The target is a DUF3828 domain-containing protein from Alphaproteobacteria.

Target sequence: MRTLPLALAFSLISTFAAAADVTDPVKEVMKITEDNWNTSDSEWKYIFDADPLSRLFSKKFRGAYAEAAKHPAYDTENNQPGDPFGYDVITSSQDGCPLKDIKTTSAPGANGMTDITVTFKMWTCVEEAEVKDSINELHFDIIQEGGKPVIDDIHRVADGERDSVIEEMQSIAKGE

Starting minibinder: RRRFLSEKAEEALKKYLDDNDEEFEKAYELLERGFVLEALEILREHKGNEKYKKDFLIAVKEGR

Backbone model:
């Protein structure tokens, strides 16, 4: 009787933890923002609440926010820290339409950062045709901290010029 | 500093404040505070709005 050769193929099943996508913190910020504008009241979530602030933002950003929060936009009980902005930083507004056509793209940024560009429409519910299709544009600076992608700054585009949310927080912290 | 309008958009609209048009001033103040939908509603209902309309809509579209 012939013995059959048993060939055992060893499949190395490598369970790599999936590398975090550099867009992940931006996608979470945009999901929060979209839900805020596209659903009714009472469920508004701030991207700078303790949980998202700690998970999605760099040490530098969190430090700048903590200093700015000493100067809340609205009165707080016992002069406690609070929201320094008083508006939606992503939309640069206190009102708006449901968000439409959110697009996210990544590119290499300065100093080994990743630049995440986000565009969206937010005026689609207004009557004026001149503004219905206008595009909001933001740039997120992404760095790695402990092997995790986080937001280091946000830049909003207006009239072809970019601002900095870090610089706004620094200005607020100085009482300006 | 808080930023609801670009400096360019602010300059484009500031010149109309000399007209002492109370309804325009309400719309401008709301726009400057980031209440864009409310500002547009006031301007839309303003009888004499044609004077301001073009520059106001440019400020909404490009100056934010």
């Amino acid at each position: 009787m012939r013995t059959l050769p048993l060939a055992l193929a060893f499949s190395l099943i490598s369970t790599f933890a999936a590398a975090a996508d550099v867009t992940d913190p931006v996608k979470e910020v945009m999901k929060i923002t979209e839900d805020n504008w596209n659903t009714s009241d009472s469920e508004w979530k701030y991207i700078f609440d303790a949980d998202p602030l700690s998970r999605l933002f760099s040490k530098k950003f969190r430090g700048a926010y903590a200093e700015a929060a000493k100067h809340p936009a609205y009165d707080t009980e016992n002069n406690q820290p609070g929201d320094p902005f008083g508006y939606d930083v992503i939309t640069s507004s206190q009102d708006g339409c449901p968000l439409k056509d959110i697009k996210t793209t990544s590119a290499p940024g300065a100093n080994g950062m990743t630049d995440i560009t986000v565009t969206f429409k937010m005026w689609t519910c207004v009557e004026e045709a001149e503004v219905k299709d206008s595009i909001n544009e933001l740039h997120f600076d992404i760095i790695q901290e402990g092997g995790k992608p986080v937001i280091d700054d946000i830049h909003r585009v207006a009239d072809g010029e970019r601002d900095s949310v870090i610089e706004e927080m620094q200005s607020i912290a100085k009482g300006e | 500093r808080r930023r609801f309008l670009s400096e360019k958009a602010e300059e484009a609209l500031k010149k109309y404040l000399d007209d002492n048009d109370e309804e325009f001033e309400k719309a401008y103040e709301l726009l400057e505070r980031g209440f864009v939908l409310e500002a547009l509603e006031i301007l839309r209902e303003h009888k004499g709005n044609e004077k301001y309309k073009k520059d106001f809509l440019i400020a909404v579209k490009e100056g934010r």

All structures and binding changes described here were predicted by computation, and none was confirmed by measurement.

The first candidate, E62R, was predicted to leave binding about unchanged. Binder E62 had shared a backbone hydrogen bond with target D159, at the price of bringing two negative charges together. Arginine removed that repulsion and rested against D159 but lost the bond, so the effects may have canceled. The starting design remained the reference.

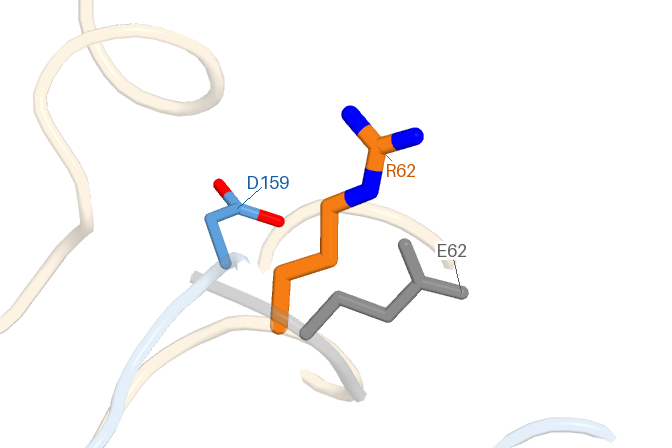
E62R beside target D159, with the old side chain in gray, the new one in orange and target residues in blue. The close-ups each come from a single predicted structure, whose polar contacts are dashed; the text counts only contacts that most of the models share.

K61E was also computed to be neutral and was not kept. Glutamate lay against target S134 just as lysine had, suggesting that charge mattered little there. Binder S6 lost its hydrogen bond to target D159 at no evident cost.

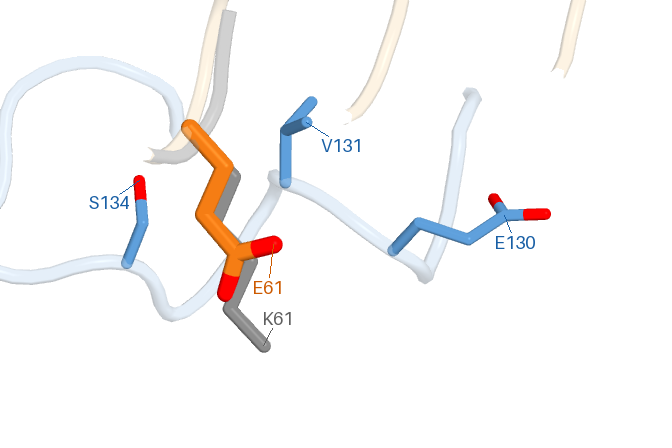
K61E with target E130, V131 and S134.

K8R+R44Q+E62Q was expected to be a weaker binder. R8 gained a salt bridge to target D159, but Q62 lacked the backbone bond to that residue, and Q44 gave up the salt bridges to target E127 and E128. Losing those charge pairs was a plausible cause, though the mutations were not separated.

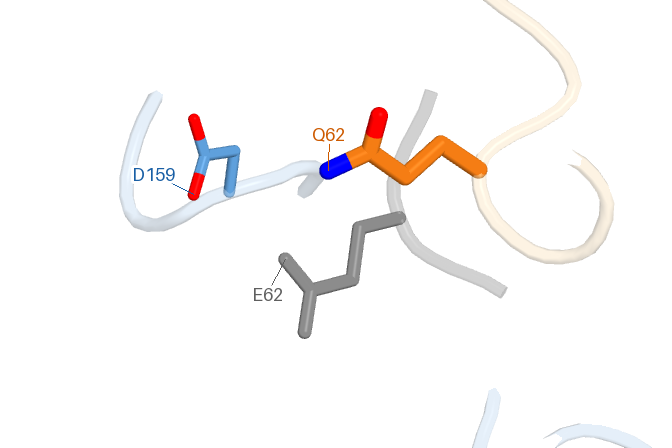
E62Q near target D159, with the old binder laid onto the new pose.

E38Q was predicted to boost binding, and it became the reference. Both residues made the same backbone hydrogen bond to target D95, so the contacts did not explain the gain. Possibly the neutral amide spared the binder a negative charge near that aspartate.

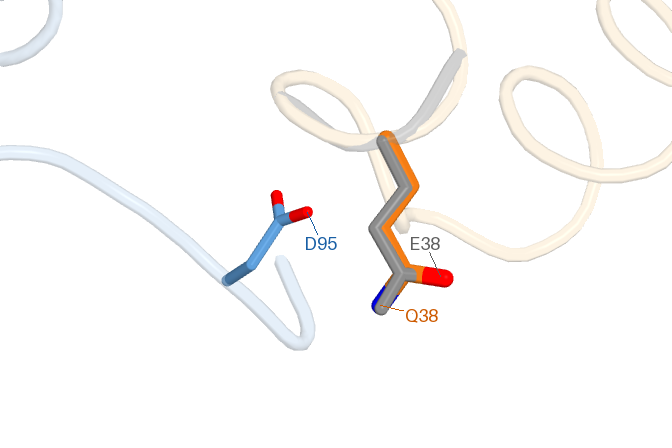
E38Q next to target D95.

The combination R1T+K8R+F35H was computed to be unfavorable. T1 preserved a backbone bond that R1 made to target E176 in the reference, and R8 again paired with target D159. H35 hydrogen-bonded to target Q94 but no longer covered D95 as phenylalanine had. The added polar contacts may not have repaid that lost packing.

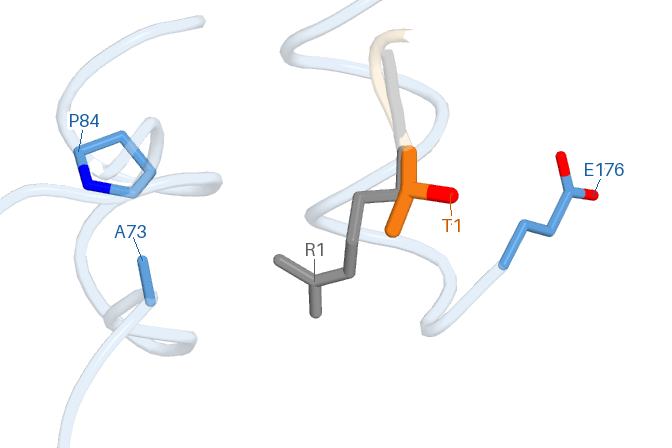
R1T with target A73, P84 and E176.

L37W+E62K+G63R was predicted to diminish binding sharply. Binder L37 had nestled among target D95, G96, W123 and C125, with its backbone bonded to D95. Tryptophan lay against target P98 instead, and the binder moved on the target. K62 lost its hold on D159, while R63 only grazed target Y87, S92 and Q94. The indole may have been too bulky, but either partner mutation could have contributed.

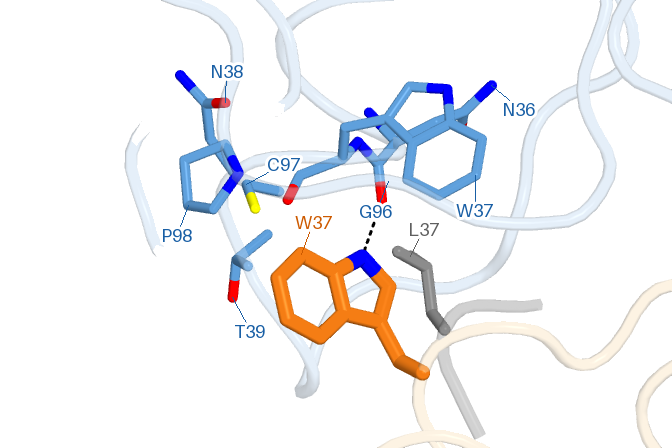
L37W near target G96, C97 and P98, with the old binder laid onto the new pose.

With K8V, the binder was expected to be much weaker. Lysine had reached target D159, whereas valine made no lasting contact, and the bond from binder R1 to target E176 vanished too. A long, positive side chain probably suited this acidic neighbor better than a short, branched one.

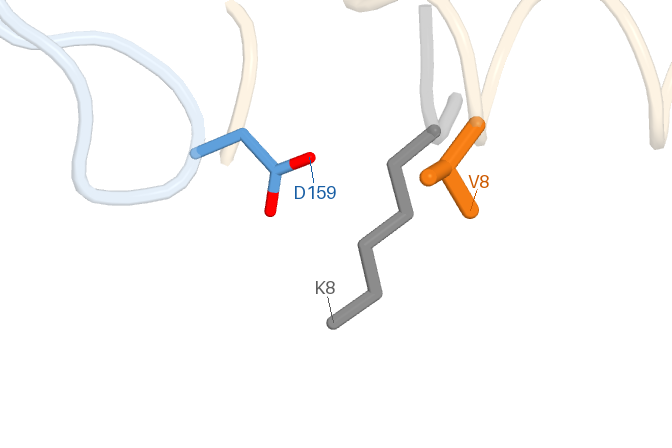
K8V and target D159.

S6M was computed to be strongly unfavorable. Serine had touched and hydrogen-bonded to target D159, but methionine merely brushed target S92. Binder F4 lost contact with S92 and R1 with target E176. New salt bridges from binder K8 to target D159 and binder K53 to target E128 evidently did not compensate.

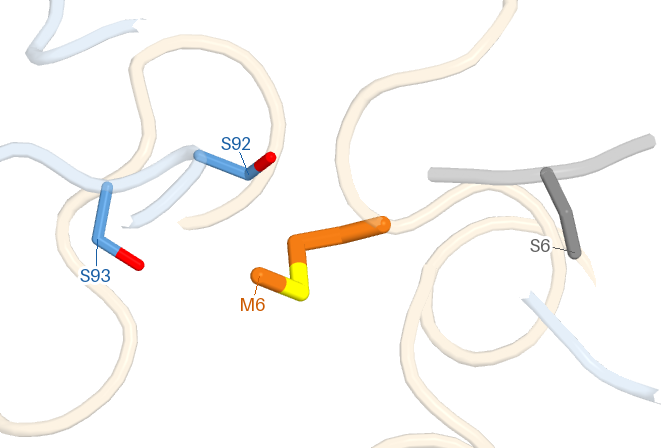
S6M near target S92 and S93, with the old binder laid onto the new pose.

For L40A+G63A+R64M, the prediction was greatly diminished binding. Alanine at 40 no longer reached target V126, and A63 only skimmed target A158. M64 exchanged a hydrogen bond to the backbone of target S92 for packing against S92 and W123. The binder also settled differently, making blame hard to assign.

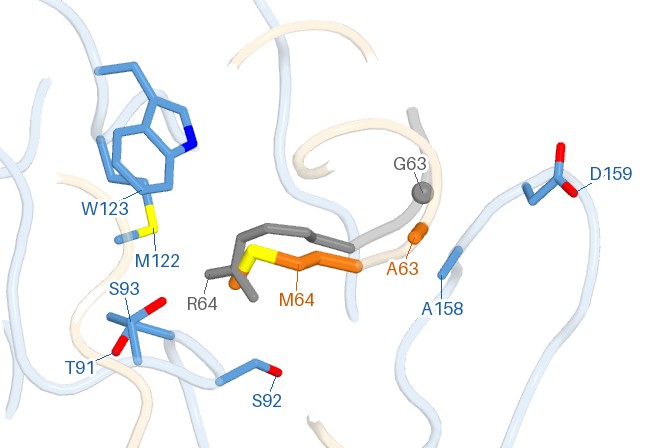
R64M and G63A with target S92, W123, A158 and D159.

S6L was likewise expected to give a far weaker binder. Leucine found no stable partner, and nearby binder F4 came away from target Y87 and S92. Since the serine's hydrogen bond had been lost harmlessly with K61E, the likelier problem in both S6 variants was a larger hydrophobic residue disturbing the N-terminal loop.

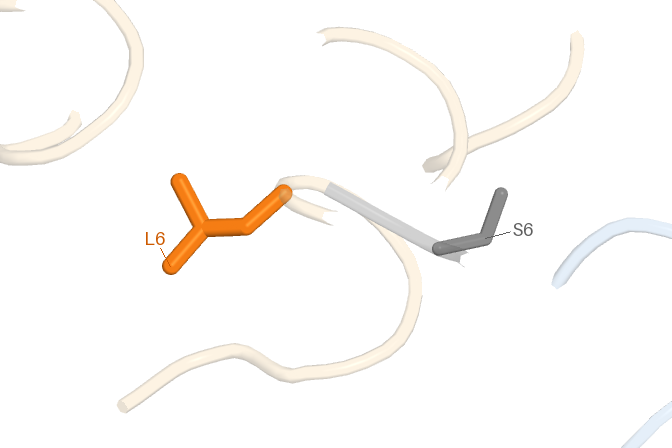
S6L, with the old binder laid onto the new pose and no target residue close enough to draw.

R44H was predicted to diminish binding severely. Arginine had formed salt bridges with target E127 and E128, and histidine engaged neither. Binder V60 also lost touch with target V131. Histidine is shorter and mostly uncharged, so this result, like the earlier one involving Q44, suggested that the acidic pair called for reach and positive charge.

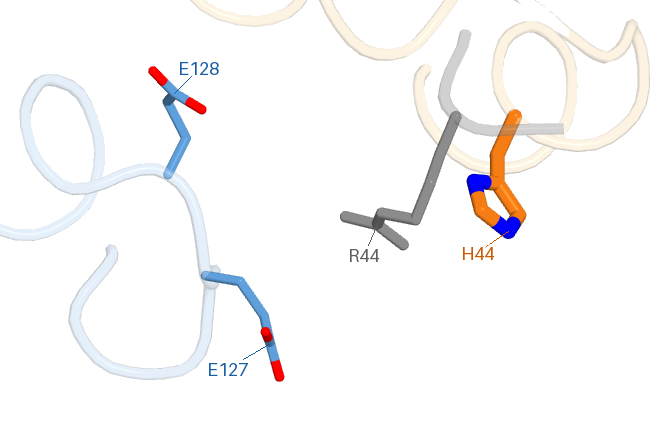
R44H with target E127 and E128.

A27M+Q38E+E62H was computed to be unfavorable. Position 27 stayed out of the interface, and E38 kept the backbone bond to target D95 while undoing the earlier favorable mutation. H62 lost the backbone bond to target D159 and made only glancing contact with S92. The reversion probably accounted for some of the drop.

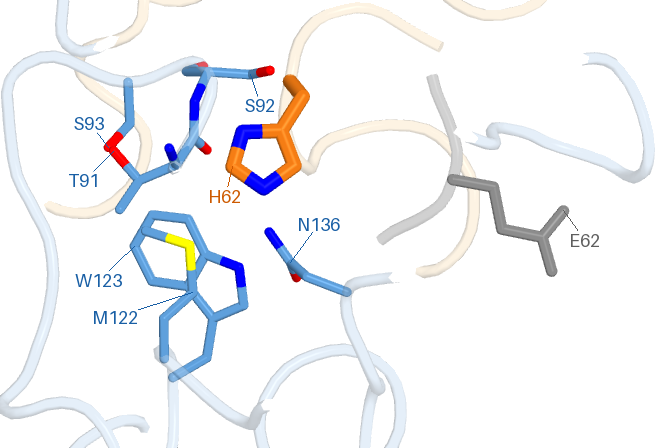
E62H near target S92, S93 and W123, with the old binder laid onto the new pose.

R2G+V60L+K61M was expected to be a stronger binder and became the new reference. Where K61 had touched only target S134, methionine also reached the hydrophobic W123 and V131. L60 lost its contact with V131, but binder L40 gained one. G2 surrendered the arginine's contacts, including target Y87 and a salt bridge to D163. However, neighboring binder R3 now hydrogen-bonded to Y87 and paired with target D163 and E168, despite the positive target R156 nearby. Better hydrophobic packing and a rearranged N-terminus were both plausible causes, and neither was isolated.

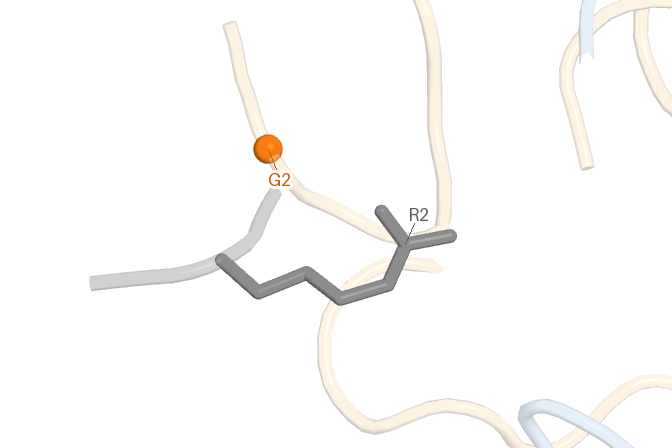
R2G, with the old binder laid onto the new pose and no target residue close enough to draw.

A large drop in binding was predicted for F35N+L37H+E62K. N35 scarcely met target Q94 and D95, H37 lost contact with target G96, and K62 kept the backbone bond to D159. The backbone hydrogen bonds from binder R33 and G34 to Q94, and from Q38 to D95, all disappeared. The two hydrophobic side chains may have been holding that stretch in place.

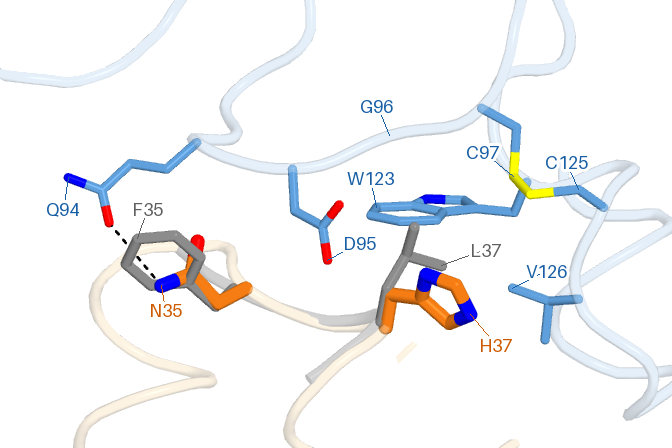
L37H and F35N with target Q94, D95, G96 and W123.

L37N alone was computed to be highly unfavorable. Asparagine retained the contacts with target D95 and W123 and even added a hydrogen bond to the backbone of G96. Elsewhere, binder R3 lost target E168 and binder L57 lost target V131. Together with the tryptophan and histidine variants, this suggested that the site preferred a medium-sized nonpolar residue to an extra polar bond.

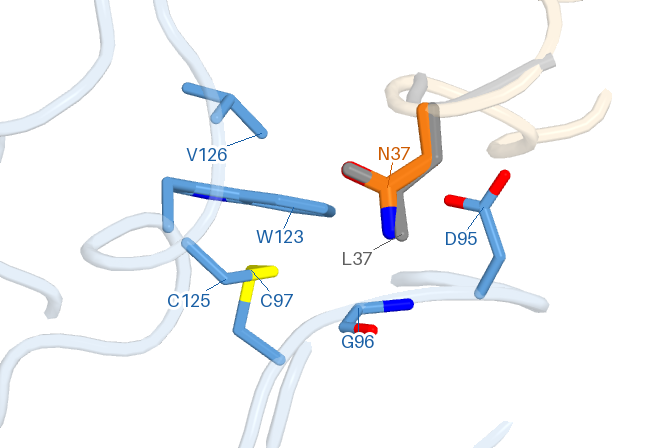
L37N with target D95, G96, W123 and C125.

K54R was expected to bind about as well as the reference and was not adopted. Arginine kept lysine's contact with target E130 and added a salt bridge to it, while binder R3 lost its bridge to target E168. The exchange may simply have been even.

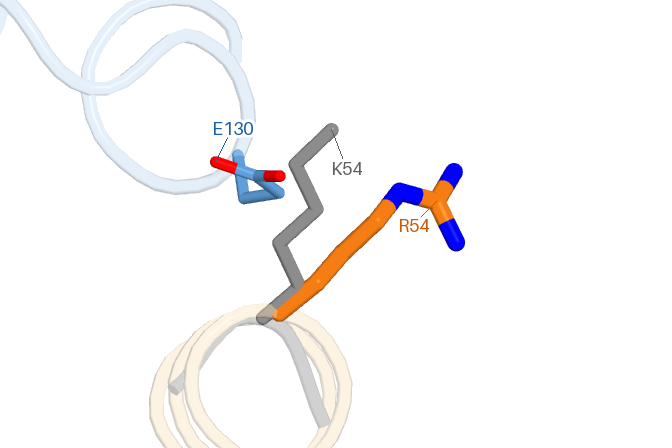
K54R beside target E130.

R3I+K54L+M61Q was predicted to diminish binding substantially. I3 lost target Y87, D163 and E168, and L54 lost target E130. Q61 only grazed E130 and V131, where methionine had covered target W123, V131 and S134. Each new residue fitted the local chemistry less well, but their separate costs were unknown.

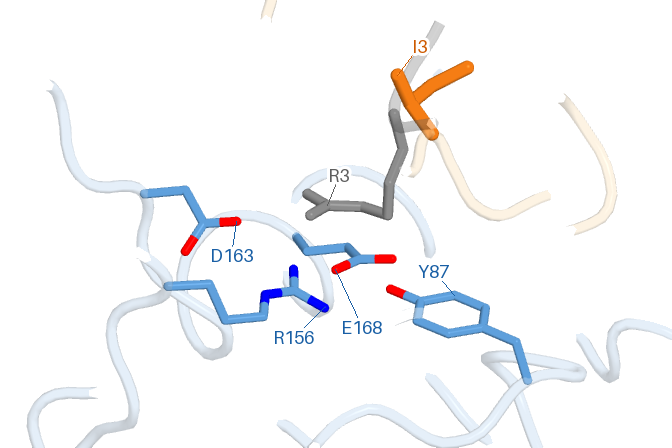
R3I with target Y87, R156, D163 and E168.

L40R was computed to be very unfavorable, and the binder could no longer be placed reliably on the target. Leucine had sat against target V126 and V131. With no trustworthy new contacts to inspect, the likely explanation was that a long, charged side chain could not be accommodated on that hydrophobic patch.

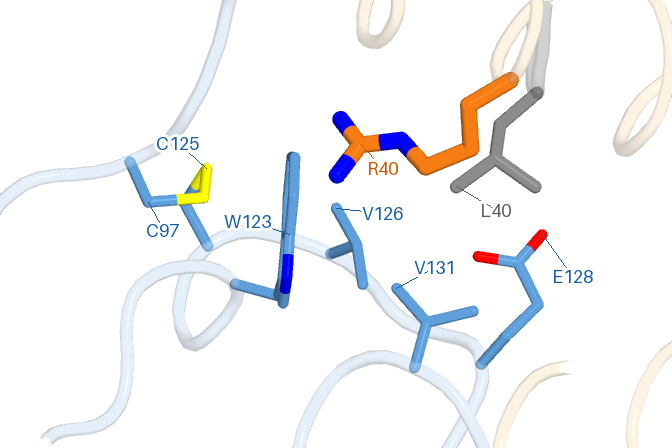
L40R near target W123, V126 and V131, with the variant laid onto the earlier design's pose.

F4W+F35K+L57M was expected to be a much weaker binder. W4 retained phenylalanine's contacts with target Y87 and S92. K35 kept target Q94 but lost D95, and M57 kept target E128 and V131 but lost E130. These modest changes did not fully explain so large a drop, although it fitted the pattern of earlier candidates that replaced F35.

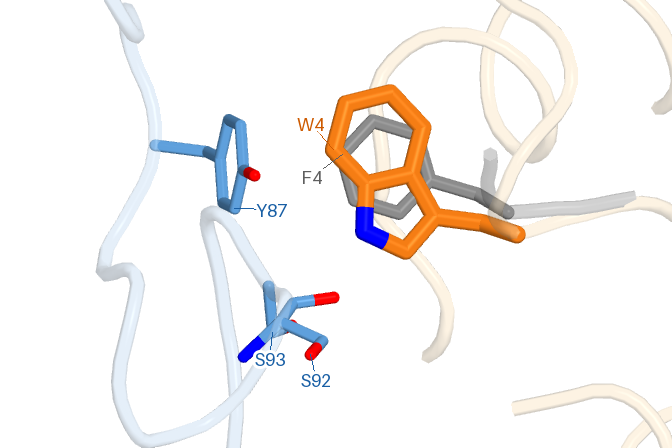
F4W with target Y87, S92 and S93.

The best design overall was the last reference, carrying R2G+E38Q+V60L+K61M. It was predicted to bind far more strongly than the start, with a confidently modelled interface.

Final minibinder: RGRFLSEKAEEALKKYLDDNDEEFEKAYELLERGFVLQALEILREHKGNEKYKKDFLIALMEGR

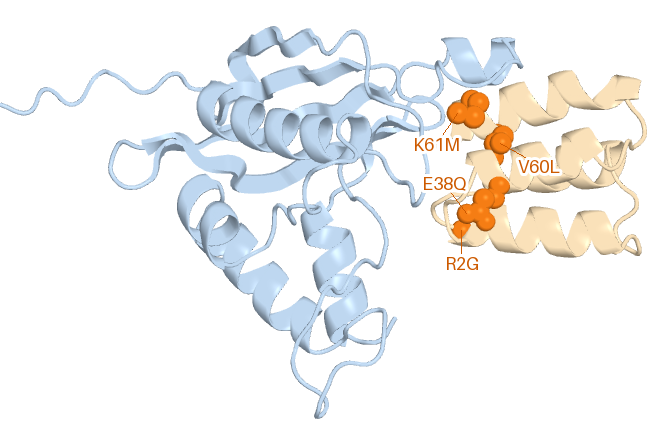
The final complex, with the target in pale blue, the binder in pale orange and the side chains that differ from the start as orange spheres.

For this target, the predictions favored a binder whose backbone at 33, 34 and 36 to 38 hydrogen-bonded to target Q94 and D95, with neutral glutamine preferred over glutamate at 38. Hydrophobic binder residues supported that arrangement: L37 against target G96 and W123, L40 against target V126 and V131, and probably F35 over Q94 and D95 and M61 against W123 and V131. Around this core, the predictions favored positive side chains facing the target's acids, most clearly R44 near E127 and E128 and K8 near D159, with less direct support for R3 near D163 and E168. Lysine and arginine served about equally at 54, as did glutamate and arginine at 62.

The predictions argued against polar or oversized residues at binder position 37, arginine at 40, larger hydrophobic residues in place of S6, and shorter uncharged residues at 8 and 44. An added hydrogen bond or salt bridge was not enough to improve predicted binding when other contacts were lost along with it.